Engineer: The target is the endolytic peptidoglycan transglycosylase RlpA from Elioraea, possibly just one domain of it.

Target sequence: MPARMSRRLMVAAMAVSCAVPTAPAWPETGEASWVARSLRGRRMASGAPYDPRALTAAHRTLPLGSKVRVTRVDTGRSVIVTVTDRGPWADGRVIDVSEAAADALGFRGRGTAPVRLSLP

Starting binder: MSIEEAIRIYDLLTEIMKILYRLAKESGGNSKIIKRLIRRLDELQHAIRYFLIYKDDEEEEEQ

Computed backbone of the complex, before any changes:
């Protein structure tokens, strides 16, 4: 039954590939929004209180504590943020950044911006 | 609506969407109805965030 052994070996190789932790399909694109400063002190998924002056973000799946580069696709401005929280939950929304990050990206006044997420 | 009321609504919407997101994933794919509900709640939460931003900006201008 050599064909079955070869198929099982190929499946094992595919399983090893699938077991390697990878970021979501990179680069990830979608809409970014930001967290109002009135929400200061709310406990994030990391356990830390939200600090609007820190460069932080919420993401659905990236490991807490990981760094991600957020680039506005319309201006090319970028910032590196630390993932500290979960969300946003709607399709098409990829990240919620801190107020400081929204300022650095120049979209605080707009409320949202199109962004691309990449490795720092 | 007060700032405190808006924050409470924001938090409630977040918790509801987290539950719905988990339910959609546990149902073995994606319920289109659950995803539609999440989108509508997200739209409402977006409006709450704009209200909070507007109030933050008002307080800044008064100082």
């Amino acid at each position: 039954m050599p064909a079955r052994m070869s198929r099982r070996l190929m499946v094992a190789a595919m399983a090893v590939s699938c077991a390697v932790p990878t970021a979501p399909a990179w680069p990830e694109t979608g809409e970014a929004s930001w967290v109002a400063r009135s929400l200061r002190g709310r406990r994030m998924a990391s356990g830390a209180p939200y600090d609007p002056r820190a460069l932080t973000a919420a993401h659905r799946t990236l490991p807490l504590g990981s760094k991600v580069r957020v680039t506005r696709v319309d201006t090319g401005r970028s910032v590196i943020v630390t993932v500290t929280d979960r969300g946003p939950w709607a399709d098409g929304r990829v990240i919620d950044v801190s107020e400081a990050a929204a300022d650095a990206l120049g979209f605080r006044g707009r409320g949202t911006a199109p962004v691309r997420l990449s490795l720092p | 609506m007060s700032i405190e009321e808006a924050i409470r609504i924001y938090d409630l919407l977040t918790e509801i969407m987290k539950i719905l997101y988990r339910l959609a994933k546990e149902s073995g794919g994606n319920s289109k109805i659950i995803k539609r509900l999440i989108r509508r709640l997200d739209e409402l939460q977006h409006a709450i965030r704009y209200f909070l931003i507007y109030k933050d900006d008002e307080e800044e201008e008064e100082q």

How does this minibinder sit?

Analyst: The structures and outcomes here are all computed predictions, unconfirmed by experiment. The binder lays two helices against the target. The first runs from the target's Ser38, Leu39 and Arg42 to its Trp89 and Arg60. The second passes from the target loop holding Trp89, Ala90 and Arg93, over the strand holding Ser33 and Trp34, to Arg37 and Arg108. Each mutant is built on the incumbent, the best design so far, and compared with it.

Engineer: What happens with D42A and E60Q together?

Analyst: In the binder's second helix, Asp42 packs against the target's Ala90 and Arg93 and forms a salt bridge with that arginine, while Glu60 pairs with the target's Arg37. The mutant ranks lower and has no dependable pose. Removing acids that face arginines is a plausible cause, though their shares can't be separated.

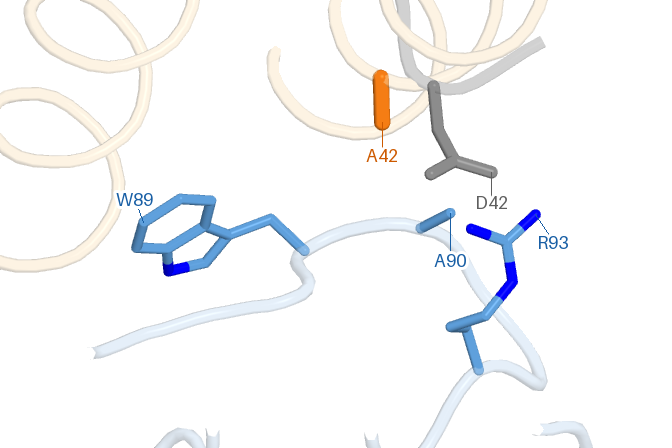
D42A beside the target's Trp89, Ala90 and Arg93, with the old side chain gray, the new one orange and target residues blue. Here and below, any dashes link polar atoms that lie close in one sampled model; a bond that most other predictions lack is treated as absent in the text.

Engineer: And K18L, in the first helix?

Analyst: The binder's Lys18 lies against the target's Trp89. With leucine, the design ranks lower, and its placement is uncertain. Lysine's long, flexible chain may suit the indole ring better than a shorter, branched one.

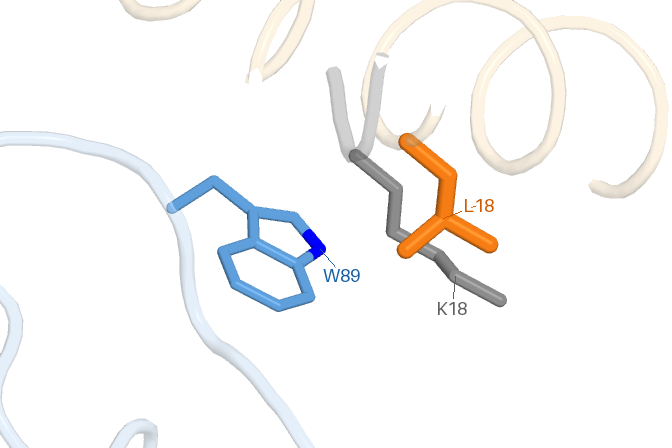
K18L next to the target's Trp89.

Engineer: How about I38H with L52F?

Analyst: Both are in the second helix, where Ile38 rests on the target's Trp89 and Ala90, and Leu52 on its Ala36. This pair ranks far lower, with no reliable docking. A polar histidine or a bulky phenylalanine could each upset a close nonpolar fit.

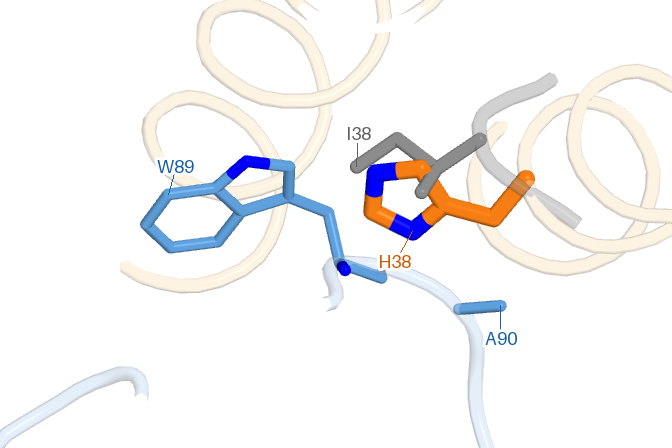
I38H by the target's Trp89 and Ala90.

Engineer: What does Y21G do?

Analyst: Tyr21, in the binder's first helix, leans on the target's Arg60 and Trp89. The glycine mutant ranks far lower and can't be placed with confidence. Glycine gives up the entire ring and tends to loosen helices, and both effects may contribute.

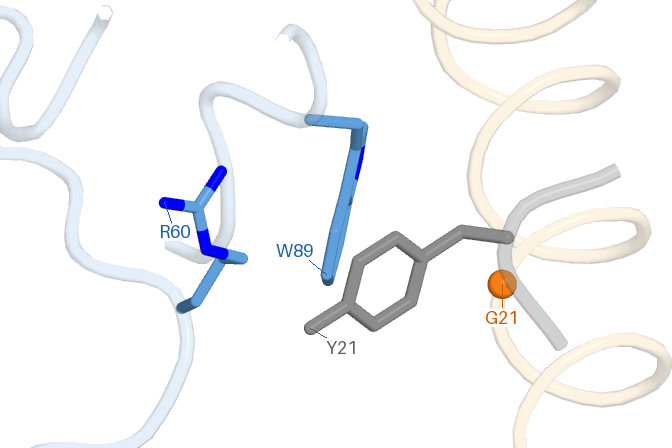
Y21G with the target's Arg60 and Trp89.

Engineer: Suppose the only mutation is D42S.

Analyst: The starting aspartate touches the target's Ala90 and pairs with its Arg93. Serine ranks far lower, leaving no trustworthy pose. A short, neutral hydroxyl is probably a poor substitute for a carboxylate facing arginine.

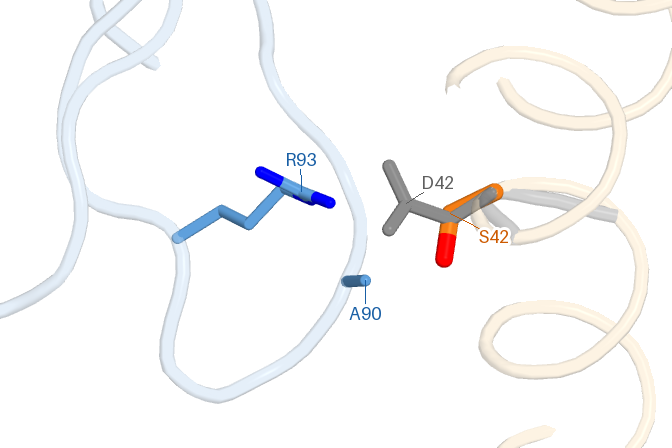
D42S laid onto the earlier design's pose, near the target's Ala90 and Arg93.

Engineer: What about I7V plus R49H, one in each helix?

Analyst: The binder's Ile7 packs against the target's Ser38 and Leu39, and its Arg49 hydrogen-bonds to the target's Ser33 and the backbone of Trp34. The mutant ranks far higher and becomes the incumbent. Val7 keeps the same partners. His49 loses the Ser33 bond, retains the backbone bond and adds packing against Trp34. A compact ring may fit better there, and it removes positive charge near an arginine-rich surface, but neither mutation can be credited alone.

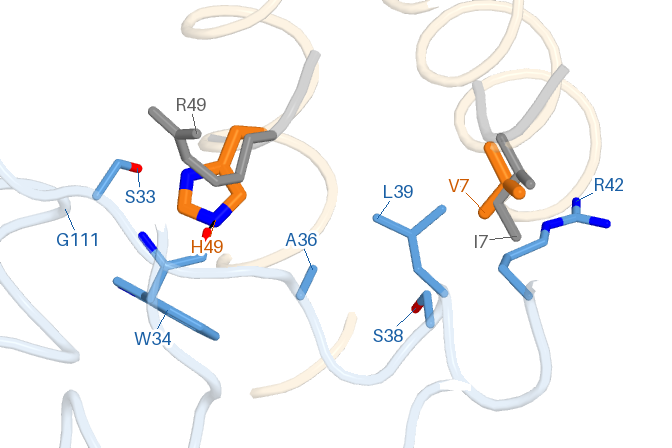
I7V and R49H among the target's Ser33, Trp34, Ala36, Ser38, Leu39 and Arg42.

Engineer: With those carried forward, how does M17E fare?

Analyst: Met17, on the first helix, sits against the target's Trp89. Glutamate ranks far lower. It still touches the ring, and the binder's His49 gains a hydrogen bond to the target's Ala36 backbone, but a charge pressed against a nonpolar surface is probably costly.

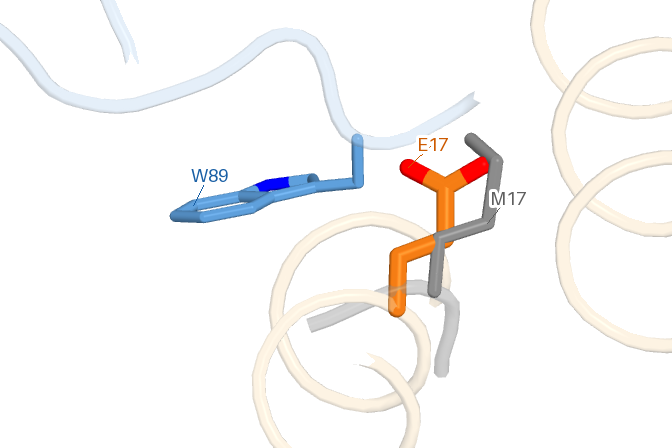
M17E beside the target's Trp89.

Engineer: And M17I?

Analyst: Here isoleucine replaces the methionine on the target's Trp89, and the result ranks far lower too. The ring contact persists and the same extra His49 bond appears, so the contacts don't explain it. Being nonpolar seems insufficient; methionine's flexible, unbranched shape may matter.

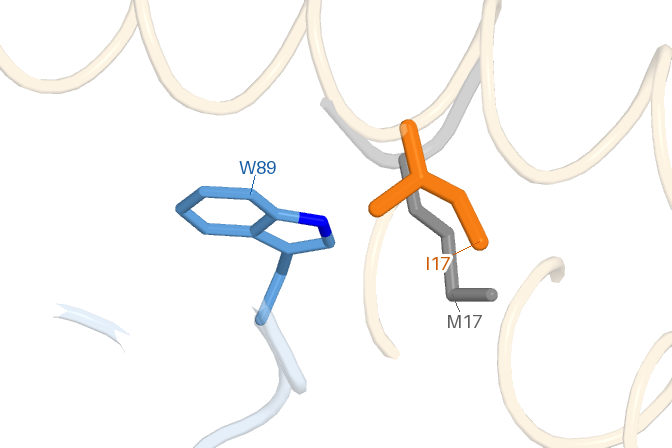
M17I against the target's Trp89.

Engineer: What comes of D11Y with D56L?

Analyst: In the incumbent, Asp11 on the first helix forms a salt bridge with the target's Arg42. Asp56 on the second touches the target's Arg37 and hydrogen-bonds to its Ser38. Together the mutations rank far lower. Tyr11 packs against Leu39 and Arg42 and bonds to the Leu39 backbone, while Leu56 keeps only the Arg37 contact. The binder's Leu52 also leaves the target's Ala36. The new packing apparently can't repay the lost interactions.

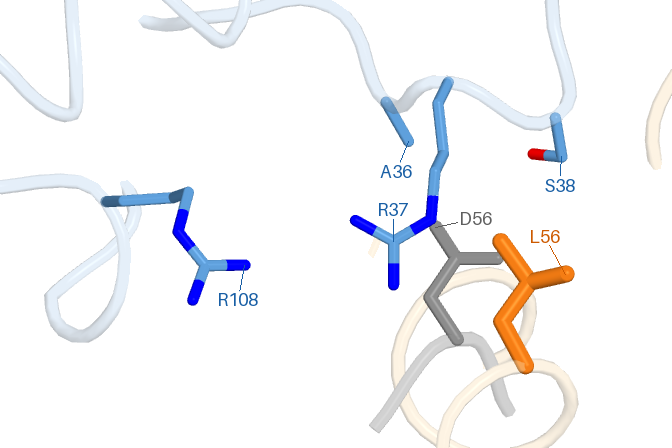
D56L near the target's Ala36, Arg37, Ser38 and Arg108.

Engineer: How is I38F received?

Analyst: The binder's Ile38 nestles against the target's Trp89 and Ala90. Phenylalanine ranks far lower, and no convincing pose emerges. That spot probably has little room for a ring, which would also fit the earlier histidine mutant.

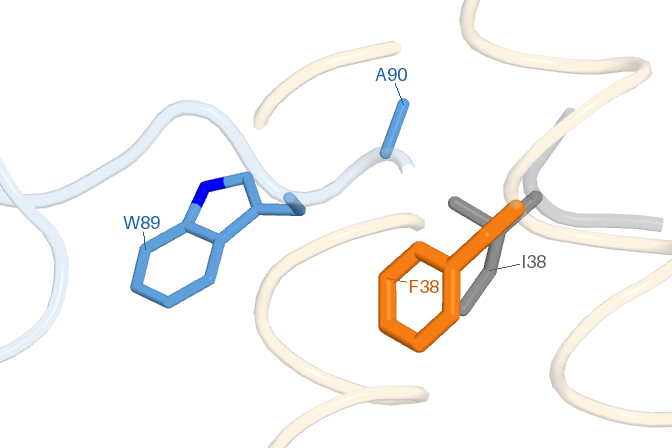
I38F at the target's Trp89 and Ala90.

Engineer: What if V7S is combined with K18L?

Analyst: On the first helix, Val7 contacts the target's Ser38 and Leu39, and Lys18 its Trp89. The combination ranks far lower, without a settled pose. Serine offers Leu39 little nonpolar surface, but K18L already lowered the starting design's rank, so serine's part is unclear.

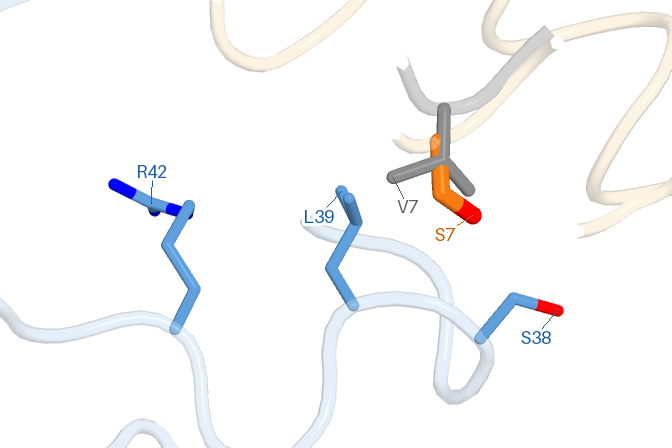
V7S by the target's Ser38, Leu39 and Arg42.

Engineer: And K35W with L52G, both in the second helix?

Analyst: Lys35, which began in a salt bridge with the target's Asp91, only grazes it in the incumbent. Leu52 covers the target's Ala36. This mutant ranks far lower, and the binder shifts. Trp35 just brushes Trp89 and Asp91, and Gly52 has no consistent partner. The binder's Val7, His46 and Ile53 lose packing on Ser38, Arg93 and Trp34 respectively. New contacts, including the binder's Tyr54 on Trp34, evidently don't compensate. Leucine may help seat the helix, though either mutation could cause the shift.

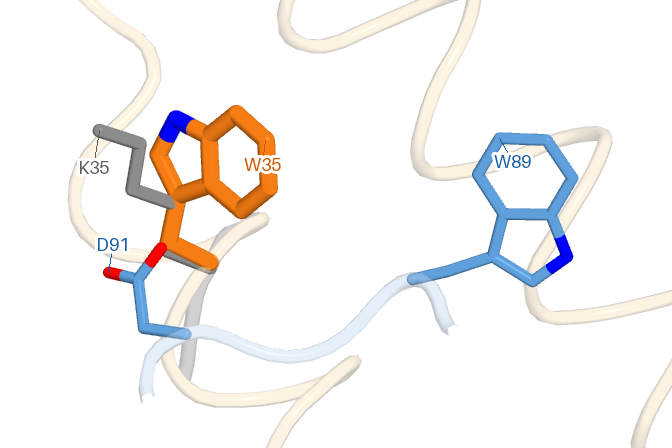
K35W near the target's Trp89 and Asp91.

Engineer: Where does V7I with Y50M land?

Analyst: Val7 meets the target's Ser38 and Leu39, while Tyr50, in the second helix, hydrogen-bonds to the backbone of the target's Arg110. The pair ranks lower. Ile7 keeps valine's partners, but Met50 lacks the hydroxyl for that bond and only skims the target's Gly111. The binder's His46 and Asp56 also stop packing on Arg93 and Arg37. The lost bond is a reasonable suspect, though restoring isoleucine may contribute.

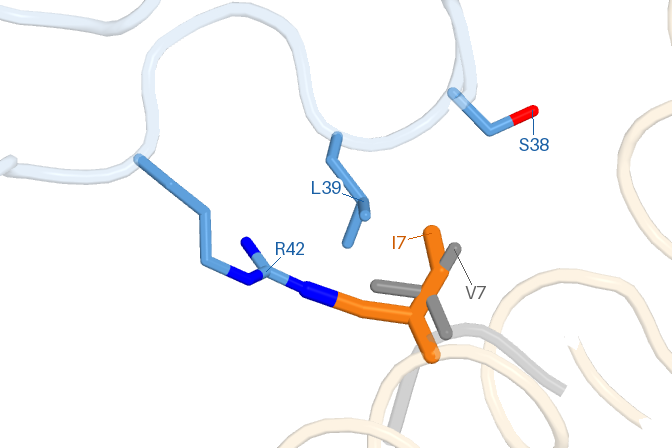
V7I with the target's Ser38, Leu39 and Arg42.

Engineer: What is the outcome for D42E?

Analyst: The binder's Asp42 still lies on the target's Ala90 and pairs with its Arg93. Glutamate ranks far lower and yields no credible pose. It keeps the charge but is one carbon longer. Alongside the serine and alanine mutants, this suggests the site needs both aspartate's charge and its reach.

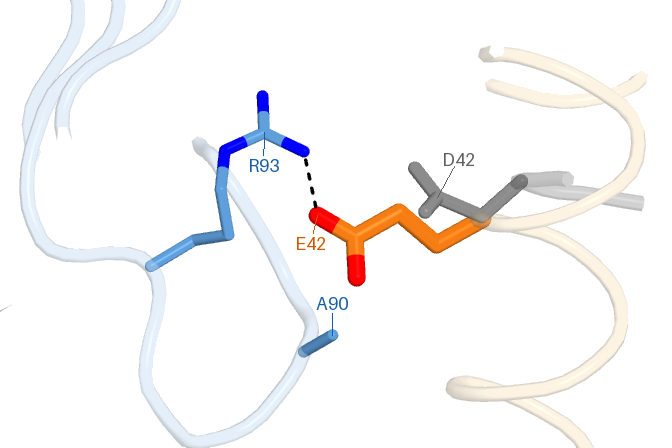
D42E facing the target's Ala90 and Arg93.

Engineer: How does K35Y compare?

Analyst: The binder's Lys35 makes only glancing contact with the target's Asp91. Tyrosine ranks lower. It hardly reaches Asp91 either, and the binder's Asp42 loses its packing against the target's Arg93. Lysine may provide a useful attraction to the aspartate even at a distance.

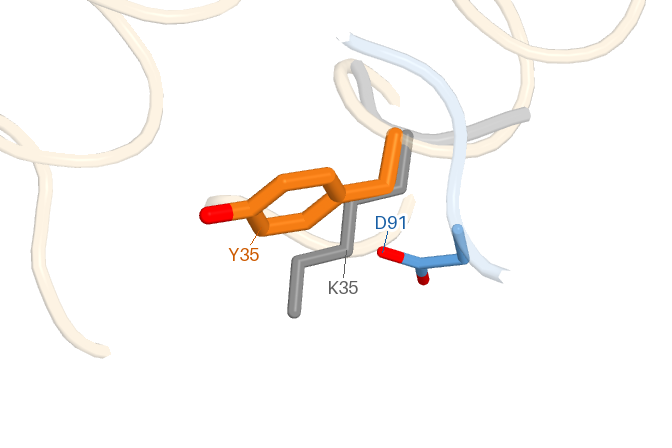
K35Y near the target's Asp91.

Engineer: What about I53L?

Analyst: Ile53, in the second helix, rests on the target's Trp34. The leucine mutant ranks lower. It still packs there, and His49 gains the bond to the target's Ala36 backbone, so the contacts offer no clear reason. Moving the branch farther from the backbone may worsen the fit.

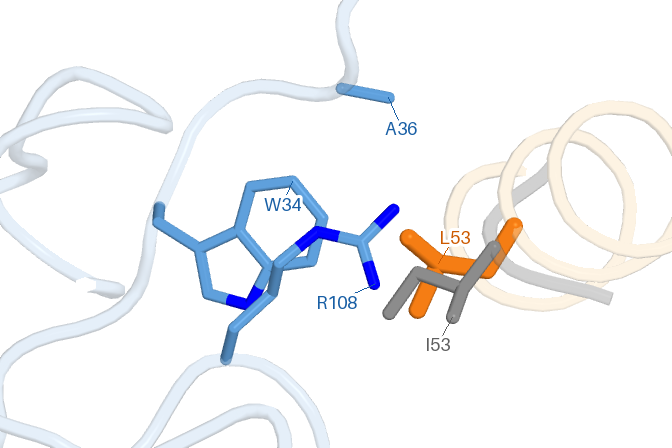
I53L among the target's Trp34, Ala36 and Arg108.

Engineer: And K18L alone, on the present incumbent?

Analyst: Lys18 lies along the target's Trp89 here as well. This time the mutation ranks far lower. Leucine does contact the ring, so the contacts alone don't account for the drop. Lysine's length, or its positive charge near the aromatic face, may be what counts.

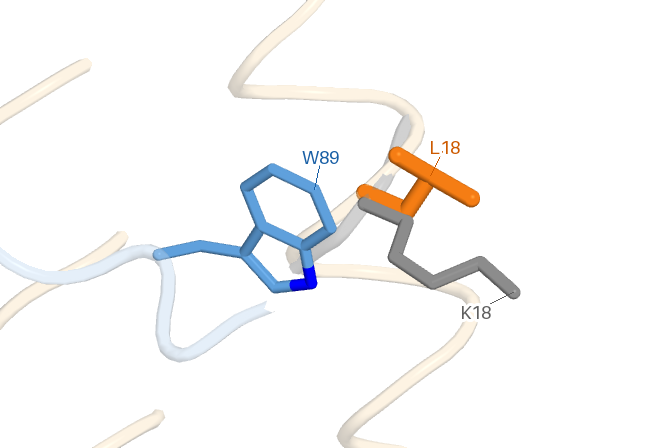
K18L alongside the target's Trp89.

Engineer: What does D56E do?

Analyst: The binder's Asp56 touches the target's Arg37 and hydrogen-bonds to its Ser38. Glutamate ranks higher, making this the new incumbent. It keeps those contacts and adds hydrogen bonds to the backbone of both residues. The extra reach probably brings the carboxylate to the backbone amides, apparently outweighing the nearby like charge of the target's Glu99.

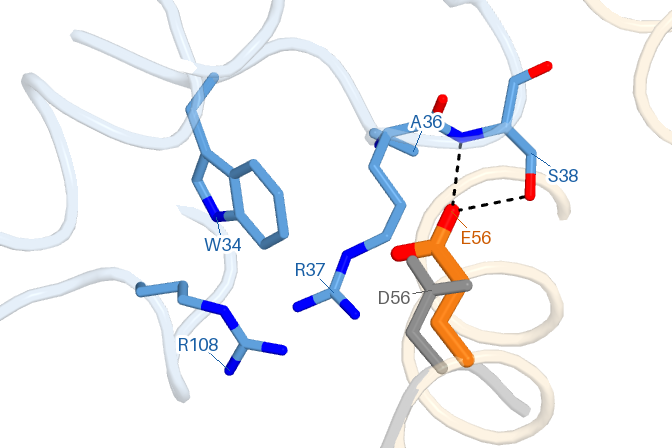
D56E with the target's Trp34, Ala36, Arg37, Ser38 and Arg108.

Engineer: Building on that, how does I53V turn out?

Analyst: Ile53 is the binder residue resting on the target's Trp34. With valine, the mutant ranks higher and takes over as incumbent. The same contact remains, so the reason is uncertain. Valine keeps the branch near the backbone, unlike leucine, and its smaller size may let the helix settle more comfortably.

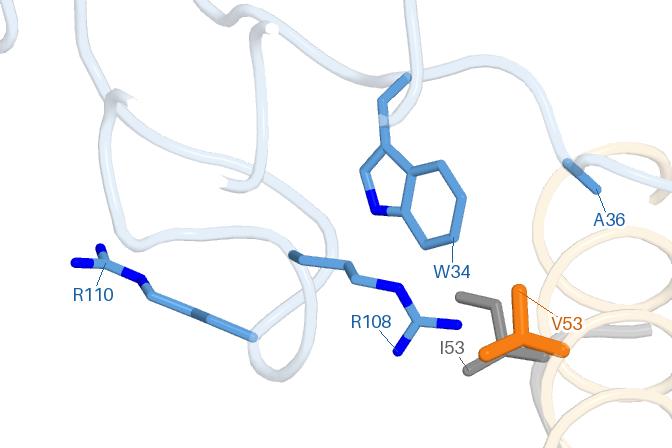
I53V by the target's Trp34, Ala36, Arg108 and Arg110.

Engineer: Which design is best overall?

Analyst: The one carrying I7V, R49H, I53V and D56E. It ranks far higher than the start, and its interface is predicted with confidence.

Final binder: MSIEEAVRIYDLLTEIMKILYRLAKESGGNSKIIKRLIRRLDELQHAIHYFLVYKEDEEEEEQ

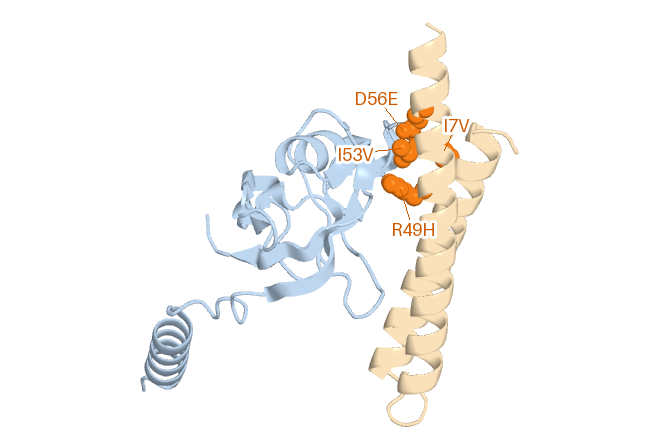
The whole final complex, with the target pale blue, the binder pale orange and side chains that differ from the start as orange spheres.

Engineer: So what does this target want from a binder?

Analyst: The predictions favor closely fitted side chains around the target's two interface tryptophans. At Trp89, that means the binder's flexible Met17 and Lys18, aromatic Tyr21 and aliphatic Ile38. Around Trp34 and Ala36, it means a small, branched Val53, along with His49 and Leu52. Val7 and Tyr10 cover the target's Leu39. The evidence for positions 7, 49 and 52 comes only from paired mutations, and Tyr10 is untested.

They also favor acids of the proper length: aspartate at binder position 42 for the target's Arg93, and glutamate at 56 for its Arg37 and Ser38. The binder's Asp11, Asp57 and Glu60 pair with Arg42, Arg108 and Arg37, though none is tested alone.

The changes to avoid, by these predictions, are rings at binder positions 35 and 38, glycine at 21, glutamate or isoleucine at 17, leucine at 18 or 53, and shortening or lengthening Asp42.